Tuning a nanobody against a DUF1311 protein

The target is a DUF1311 domain-containing protein from Sphingomonadaceae: MPAVIFIMAIQAAIAGPPQDTTEGCNDKYGTAALSSCYSEHAESWKRRVIAAYPIALDHTKGRQRDALKRAQDAWLKYRAASCEFYELEQGSIHFIWGAYCMLDLTRRRALELEEYVQP

The starting binder is a nanobody: EVKLVESGGGLVQPGGSLRLSCAASGSILRFFLMGWYRQTPGKQRDLVADIDDGGSTDYGDSVKGRFTISRDNTKNTVYLQMNSLKPEDTAVYYCYGLDGPSKVYWGQGTQVTVSS

In silico complex, binder last:
Amino acid sequence: MPAVIFIMAIQAAIAGPPQDTTEGCNDKYGTAALSSCYSEHAESWKRRVIAAYPIALDHTKGRQRDALKRAQDAWLKYRAASCEFYELEQGSIHFIWGAYCMLDLTRRRALELEEYVQP
Amino acid sequence: EVKLVESGGGLVQPGGSLRLSCAASGSILRFFLMGWYRQTPGKQRDLVADIDDGGSTDYGDSVKGRFTISRDNTKNTVYLQMNSLKPEDTAVYYCYGLDGPSKVYWGQGTQVTVSS
């Protein structure tokens, strides 16, 4: 492709948050139902983060424990900012991308914490 | 391979109408959302319209009341009826479709030119 076409194709080719799972939401029709499904599943993953984090802390001490606390605080700020970025997209897609971003980032963090504390 | 193919662009006089179509080919079950962006060289892309698989629509402010988006879910096809065209509507119009939560497919674009 010529450089001009490549520039325009890049500008037109935006993508949402990395897709890793659909969480069984593919049977929903309409943006509102889809985003609600992602939000409901995100709440379930949030509960798993809340459960796993204090257990991970109990497996750490000293400087490692302090680093885990800082990592959790940074993760909360990162999730908020990253998902705000997607929520600001034009058109109806922002409802889907915002809700999915929350689901995906929260799920990944829960799995990270749970993986650390498993025998 | 999934491809989106736009058609219906062209040259039209101010006040005229055009109808754009965008059809998906390949193995895709259903787009959650389909729509159109437009872009002129050196400017940001603008939302024109989108429509979800339940039929709910959204429009850019500059096209509300003049453009109508519709879709045929059985064909994974979206249409854009453009009425009362103005020179400001001159742009490359890109179709898109959201497959899954974040995967976006884009068309190659079709030129719309509104000029005397």

The site combines a target loop around Y29 and G30, another around Q90 and G91, and helical residues including T31, L34, S92, I93, I96 and W97. The nanobody meets it with all three CDR loops and some framework. Numbering runs sequentially along each chain, with no antibody scheme. Every structure here, and every gain or loss in binding, is computed rather than measured. Each variant is built on the baseline, the best design up to that point.

Is F32Y/D52L/G54Q a predicted upgrade or downgrade? A large downgrade. In the baseline, CDR1's F32 packs on target N26 and L34, while in CDR2, D52 hydrogen-bonds to target T31 and G54 grazes target G30. The variant has no reliable pose. Leucine cannot make the aspartate's side-chain bonds, a plausible cause, though three substitutions share the blame.

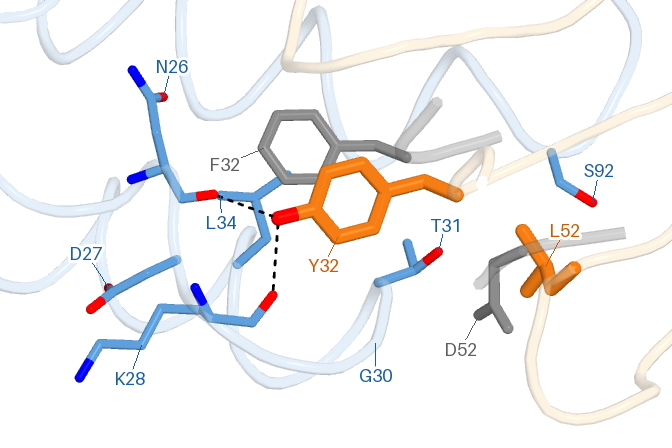
F32Y and D52L near target N26, G30, T31 and L34, with old side chains in gray, new ones in orange and target residues in blue. These views use one predicted model apiece and draw its polar contacts as dashes; the description keeps to bonds found in a majority of the models.

How should D52S/D58G rank in predicted binding? Far below the baseline, again without a credible pose. CDR2's D58 only brushes target G91 and S92, so suspicion falls on position 52, where serine is polar but shorter and uncharged.

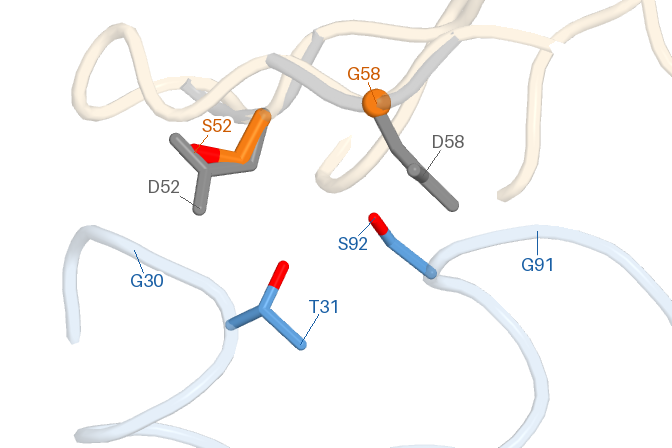
D52S and D58G, overlaid on the baseline pose, near target G30, T31, G91 and S92.

What's the computed verdict on L98F/G100P/V104I? Favorable: stronger binding. All three lie in CDR3. F98 keeps leucine's contacts with target I93 and I96 and adds W97. P100 packs on target L34, where glycine barely reached target Q19, and I104 adds target I93 to valine's contact with W97. The pose shifts, bringing binder F32 onto target G30, T31 and I96 and costing binder R30 its hydrogen bonds to the target backbone. Fuller coverage of a hydrophobic surface probably outweighs that loss. The trio becomes the baseline.

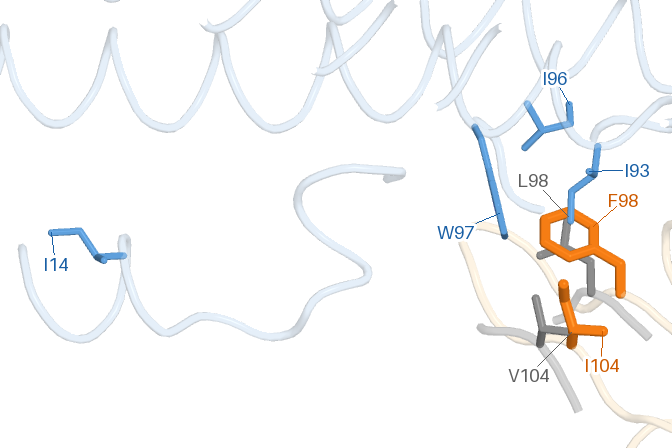
L98F and V104I with target I93, I96 and W97.

Is predicted binding better after P100A/S102T, or not? No, it's worse. In CDR3, T102 gains packing on target Y100, where serine only skimmed target W97. But A100 barely reaches target L34 and Y38, and binder F32 leaves target T31. Proline's ring may supply both contact and useful stiffness.

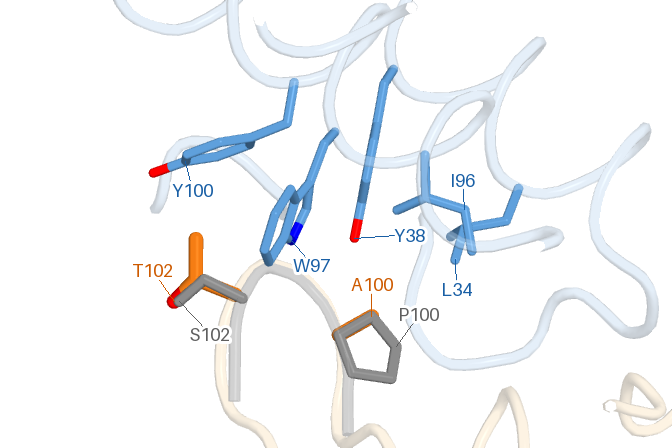
P100A and S102T with target L34, Y38, W97 and Y100.

Does D52E/F98T/I104V lose or gain modelled affinity? It loses heavily, and no dependable pose emerges. Glutamate keeps the charge at 52 but may overshoot target T31, while the smaller CDR3 residues offer less to target I93, I96 and W97. Either could be responsible.

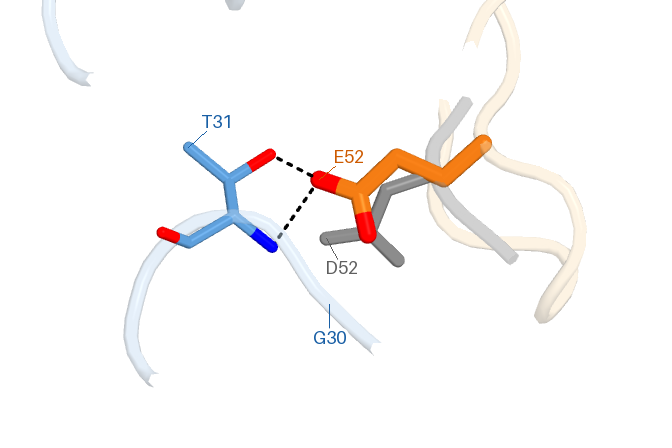
D52E beside target G30 and T31.

Is F32N/F98I/P101V an upgrade or a downgrade in the model? A steep downgrade, with the binder's placement uncertain. It removes two aromatic rings that share target I96, plus the CDR3 proline that rests on target T22, Y38 and Y100. That is probably too much packing to surrender at once.

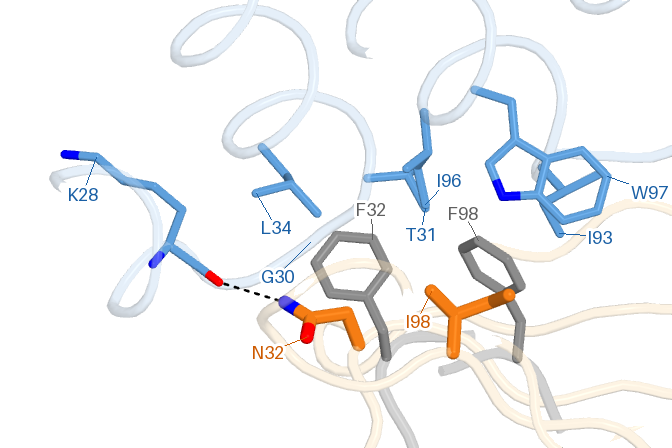
F32N and F98I with target T31, L34, I93, I96 and W97.

Where does D52T/D58E rank in computed binding? Far below the baseline, with no convincing pose. Position 58 stays acidic and had little contact to lose, so the likelier problem is threonine standing in for the aspartate that bonds to target T31.

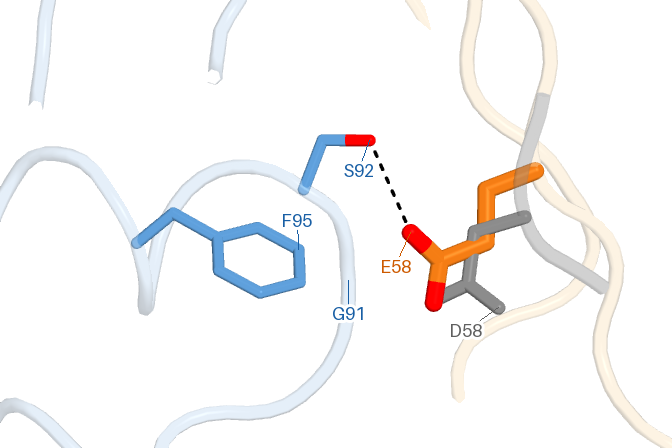
D58E near target G91, S92 and F95.

What's the predicted verdict on P100K/S102G? Unfavorable: much weaker binding. K100 gives up proline's packing on target L34 and merely grazes target N26, while G102 makes only faint contacts, as serine did. The pose shifts, separating binder P101 from target T22 and binder I104 from target I93. Two flexible residues may leave CDR3 poorly braced.

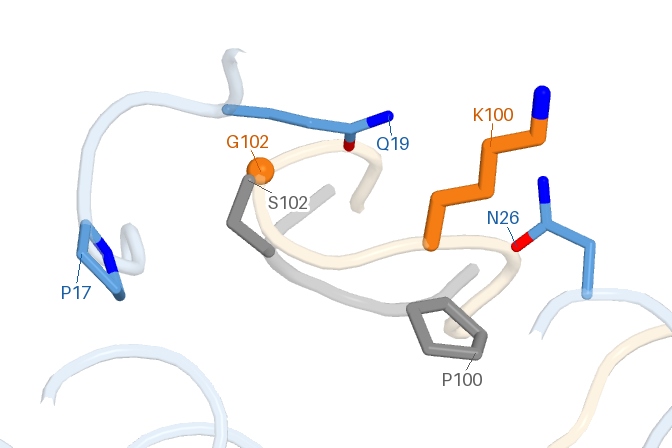
P100K and S102G near target P17, Q19 and N26, with the old binder overlaid on the new pose.

Is binding expected to be better after D52G/D58E? No, far worse, and the model cannot settle on a pose. Glycine leaves no side chain to bond with target T31, although the recurring D58E could also contribute.

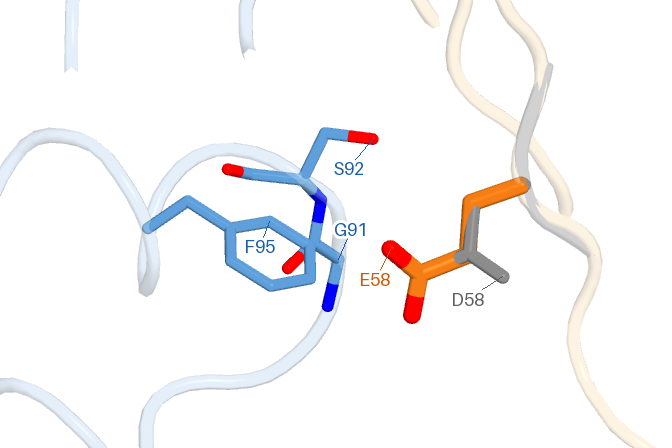
D58E, overlaid on the baseline pose, near target G91, S92 and F95.

Does D50V/D52V lose or gain predicted affinity? It loses a great deal, along with any trustworthy pose. In CDR2, D50 bonds to the side chain and backbone of target S92, just as D52 does with target T31. A carboxylate suits such pairs of hydroxyl and backbone donors, and valine can satisfy neither.

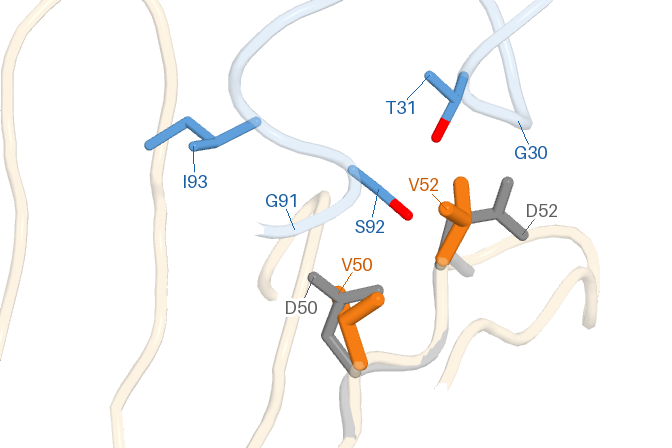
D50V and D52V, overlaid on the baseline pose, near target T31 and S92.

Is D52L/P100I a computed upgrade or downgrade? A major downgrade, with no clear docking arrangement. Isoleucine keeps position 100 hydrophobic but lacks the ring that sat on target L34, and leucine again removes the side-chain bonding to target T31.

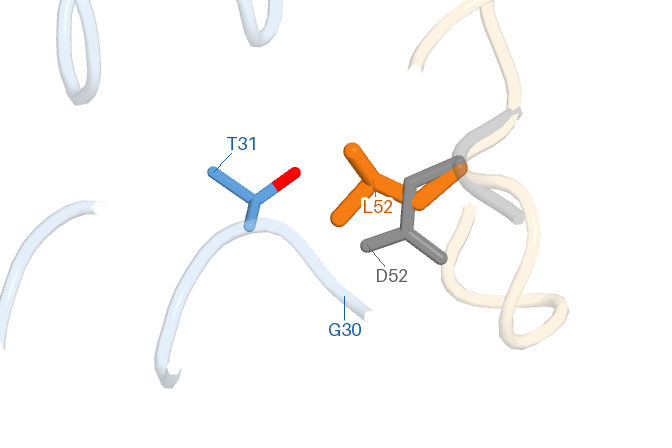
D52L, overlaid on the baseline pose, beside target G30 and T31.

How should L33E/S102Y rank in modelled binding? Below the baseline. CDR1's L33 packs on target S92 and I93, and glutamate trades that for a hydrogen bond to S92. Y102 hardly engages target W97, much like serine. Binder R30 also loses its bond to target Y29, and binder D50 its packing on target S92. A new charge beside D50 seems a poor exchange for hydrophobic contact.

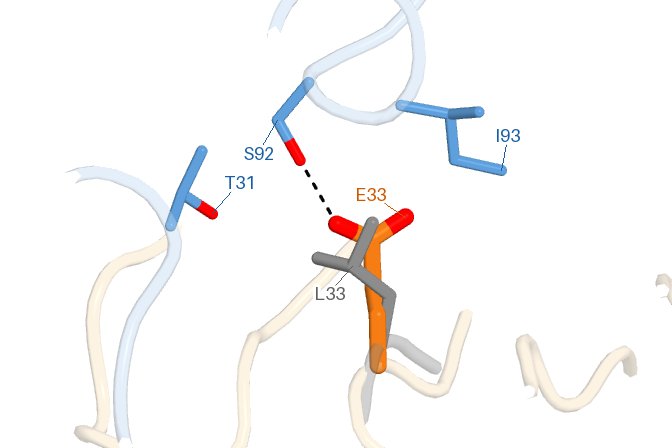
L33E with target T31, S92 and I93.

What's the model's verdict on R30L/F32E? Unfavorable: far weaker binding. In CDR1, R30 bonds to and packs on target Y29, whereas leucine finds no lasting partner. E32 gains hydrogen bonds to the backbone of target G30 and T31 but loses the ring's packing on T31 and I96. Those bonds may not repay the cost of pulling a charge out of water.

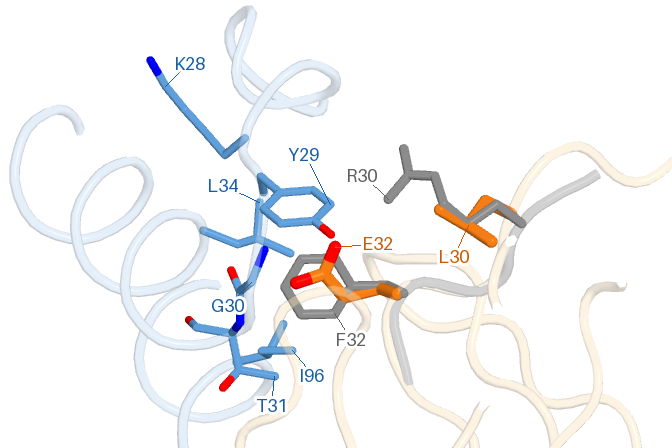
R30L and F32E near target Y29, G30, T31 and I96, with the old binder overlaid on the new pose.

Is computed binding better after D50L/D52L/P100Y, or not? It's far worse, and the pose is unresolved. The aspartates that bond to target S92 and T31 are both gone, which may be enough, and a bulky tyrosine replaces the proline against target L34.

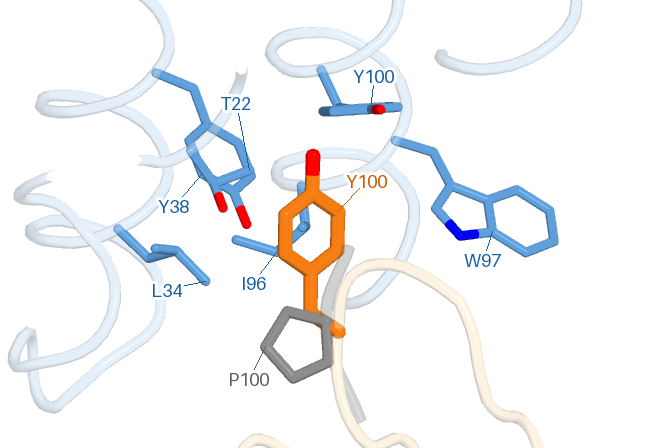
P100Y in the binder, overlaid on the baseline pose, near target L34, Y38 and W97.

Does P100G/P101V lose or gain expected affinity? It loses sharply and yields no reliable pose. The prolines had covered target T22, L34, Y38 and Y100. The starting design docks with glycine at 100, which points toward P101V, or the loss of both prolines together, as the cause.

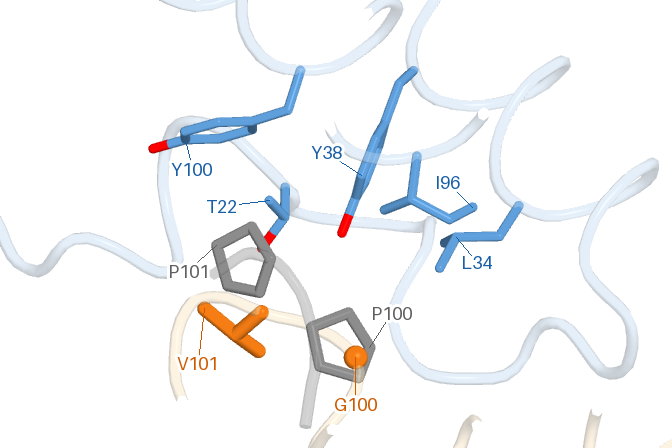
P100G and P101V, overlaid on the baseline pose, near target T22, L34, Y38 and Y100.

Is F32L/D52S a predicted upgrade or downgrade? A large downgrade, with no secure placement. Leucine offers less surface than phenylalanine to target T31, L34 and I96, and serine may again be too short to replace aspartate at target T31.

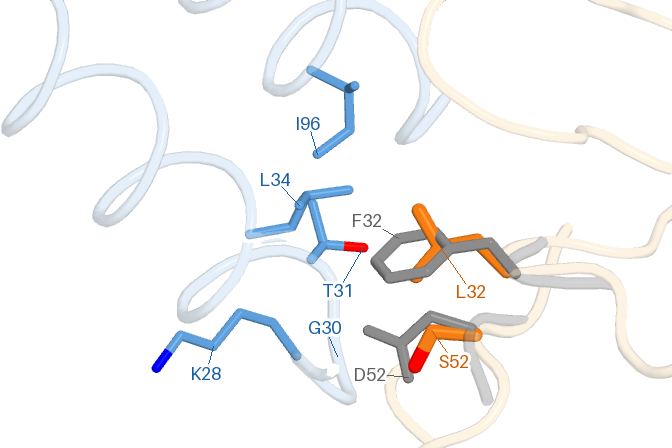
F32L and D52S, overlaid on the baseline pose, near target G30, T31, L34 and I96.

Where does G54A/S102M rank in predicted binding? Above the baseline. A54 only lightly touches target Y29 and G30, little more than glycine did. M102 goes from serine's glancing contact to packing on target Y86, W97 and Y100. Methionine's flexible, nonpolar chain suits an aromatic cluster and is the likelier source of the gain, perhaps fitting where rigid tyrosine did not. Both substitutions carry forward.

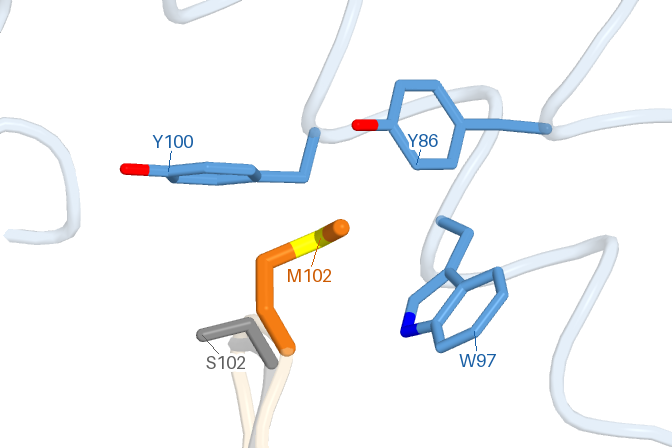
S102M with target Y86, W97 and Y100.

What's the computed verdict on F32L/D52N? Unfavorable: weaker binding. L32 keeps most of the ring's contacts but misses target Y29, which F32 reaches in this baseline. N52 retains a hydrogen bond to target T31 but loses the one to its backbone, and the packing on target G30. A pose survives here, unlike with F32L/D52S, which suggests that asparagine partly mimics aspartate, though the baselines differ.

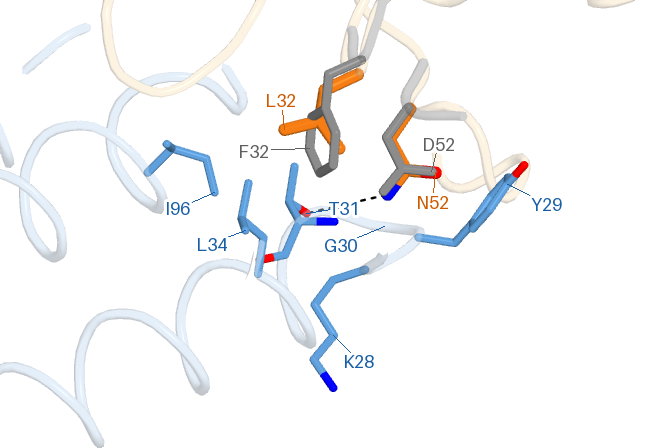
F32L and D52N with target Y29, G30, T31 and L34.

Is modelled binding better after L33F/D53L, or not? Better, yes. F33 keeps leucine's contacts with target S92 and I93 and adds T31 and I96. In CDR2, L53 still packs on target Y29 but swaps aspartate's hydrogen bond to the target G30 backbone for a backbone-to-backbone bond with Y29. Binder A54 now also packs on Y29 and bonds to its backbone, while binder D52 loses its packing on target G30. Broader packing and backbone pairing could both help, and both substitutions are kept.

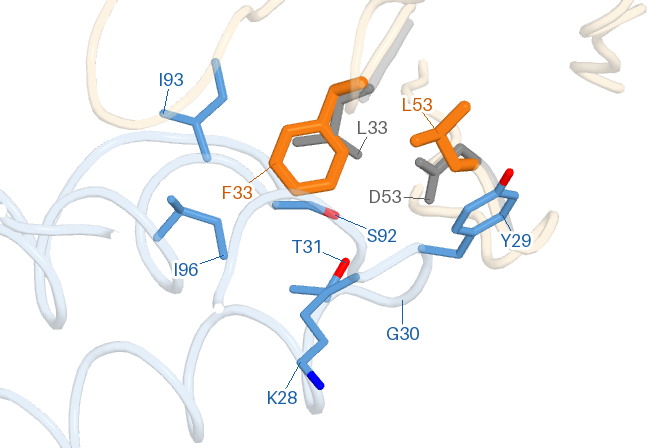
L33F and D53L with target Y29, T31, S92, I93 and I96.

That variant is the best overall. It carries L33F/D53L/G54A/L98F/G100P/S102M/V104I, has a confidently modelled interface and is predicted to bind far better than the start: EVKLVESGGGLVQPGGSLRLSCAASGSILRFFFMGWYRQTPGKQRDLVADIDLAGSTDYGDSVKGRFTISRDNTKNTVYLQMNSLKPEDTAVYYCYGFDPPMKIYWGQGTQVTVSS

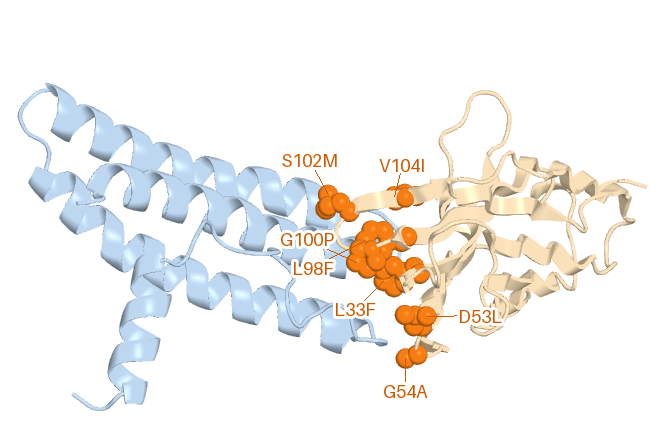
The final complex, with the target in pale blue, the binder in pale orange and side chains that differ from the start as orange spheres.

For this target, the predictions favor a pair of polar anchors amid broad hydrophobic packing. The anchors are binder D50 and D52, facing target S92 and T31. Every variant that replaces either fares worse, though always alongside other substitutions. Binder R30 and the backbone at 53 and 54 engage target Y29, while the untested framework residues Y37, R45 and L47 hold target Q90.

The favored packing comes from phenylalanines at binder positions 32, 33 and 98 and isoleucine at 104, which together cover target L34, I93, I96 and W97. Prolines at 100 and 101 shape CDR3, and methionine at 102 reaches the target's aromatic cluster. The predictions argue against replacing the anchoring aspartates, shrinking the aromatic rings, giving up the prolines, or putting acidic residues at 32 or 33, even when they bring new hydrogen bonds.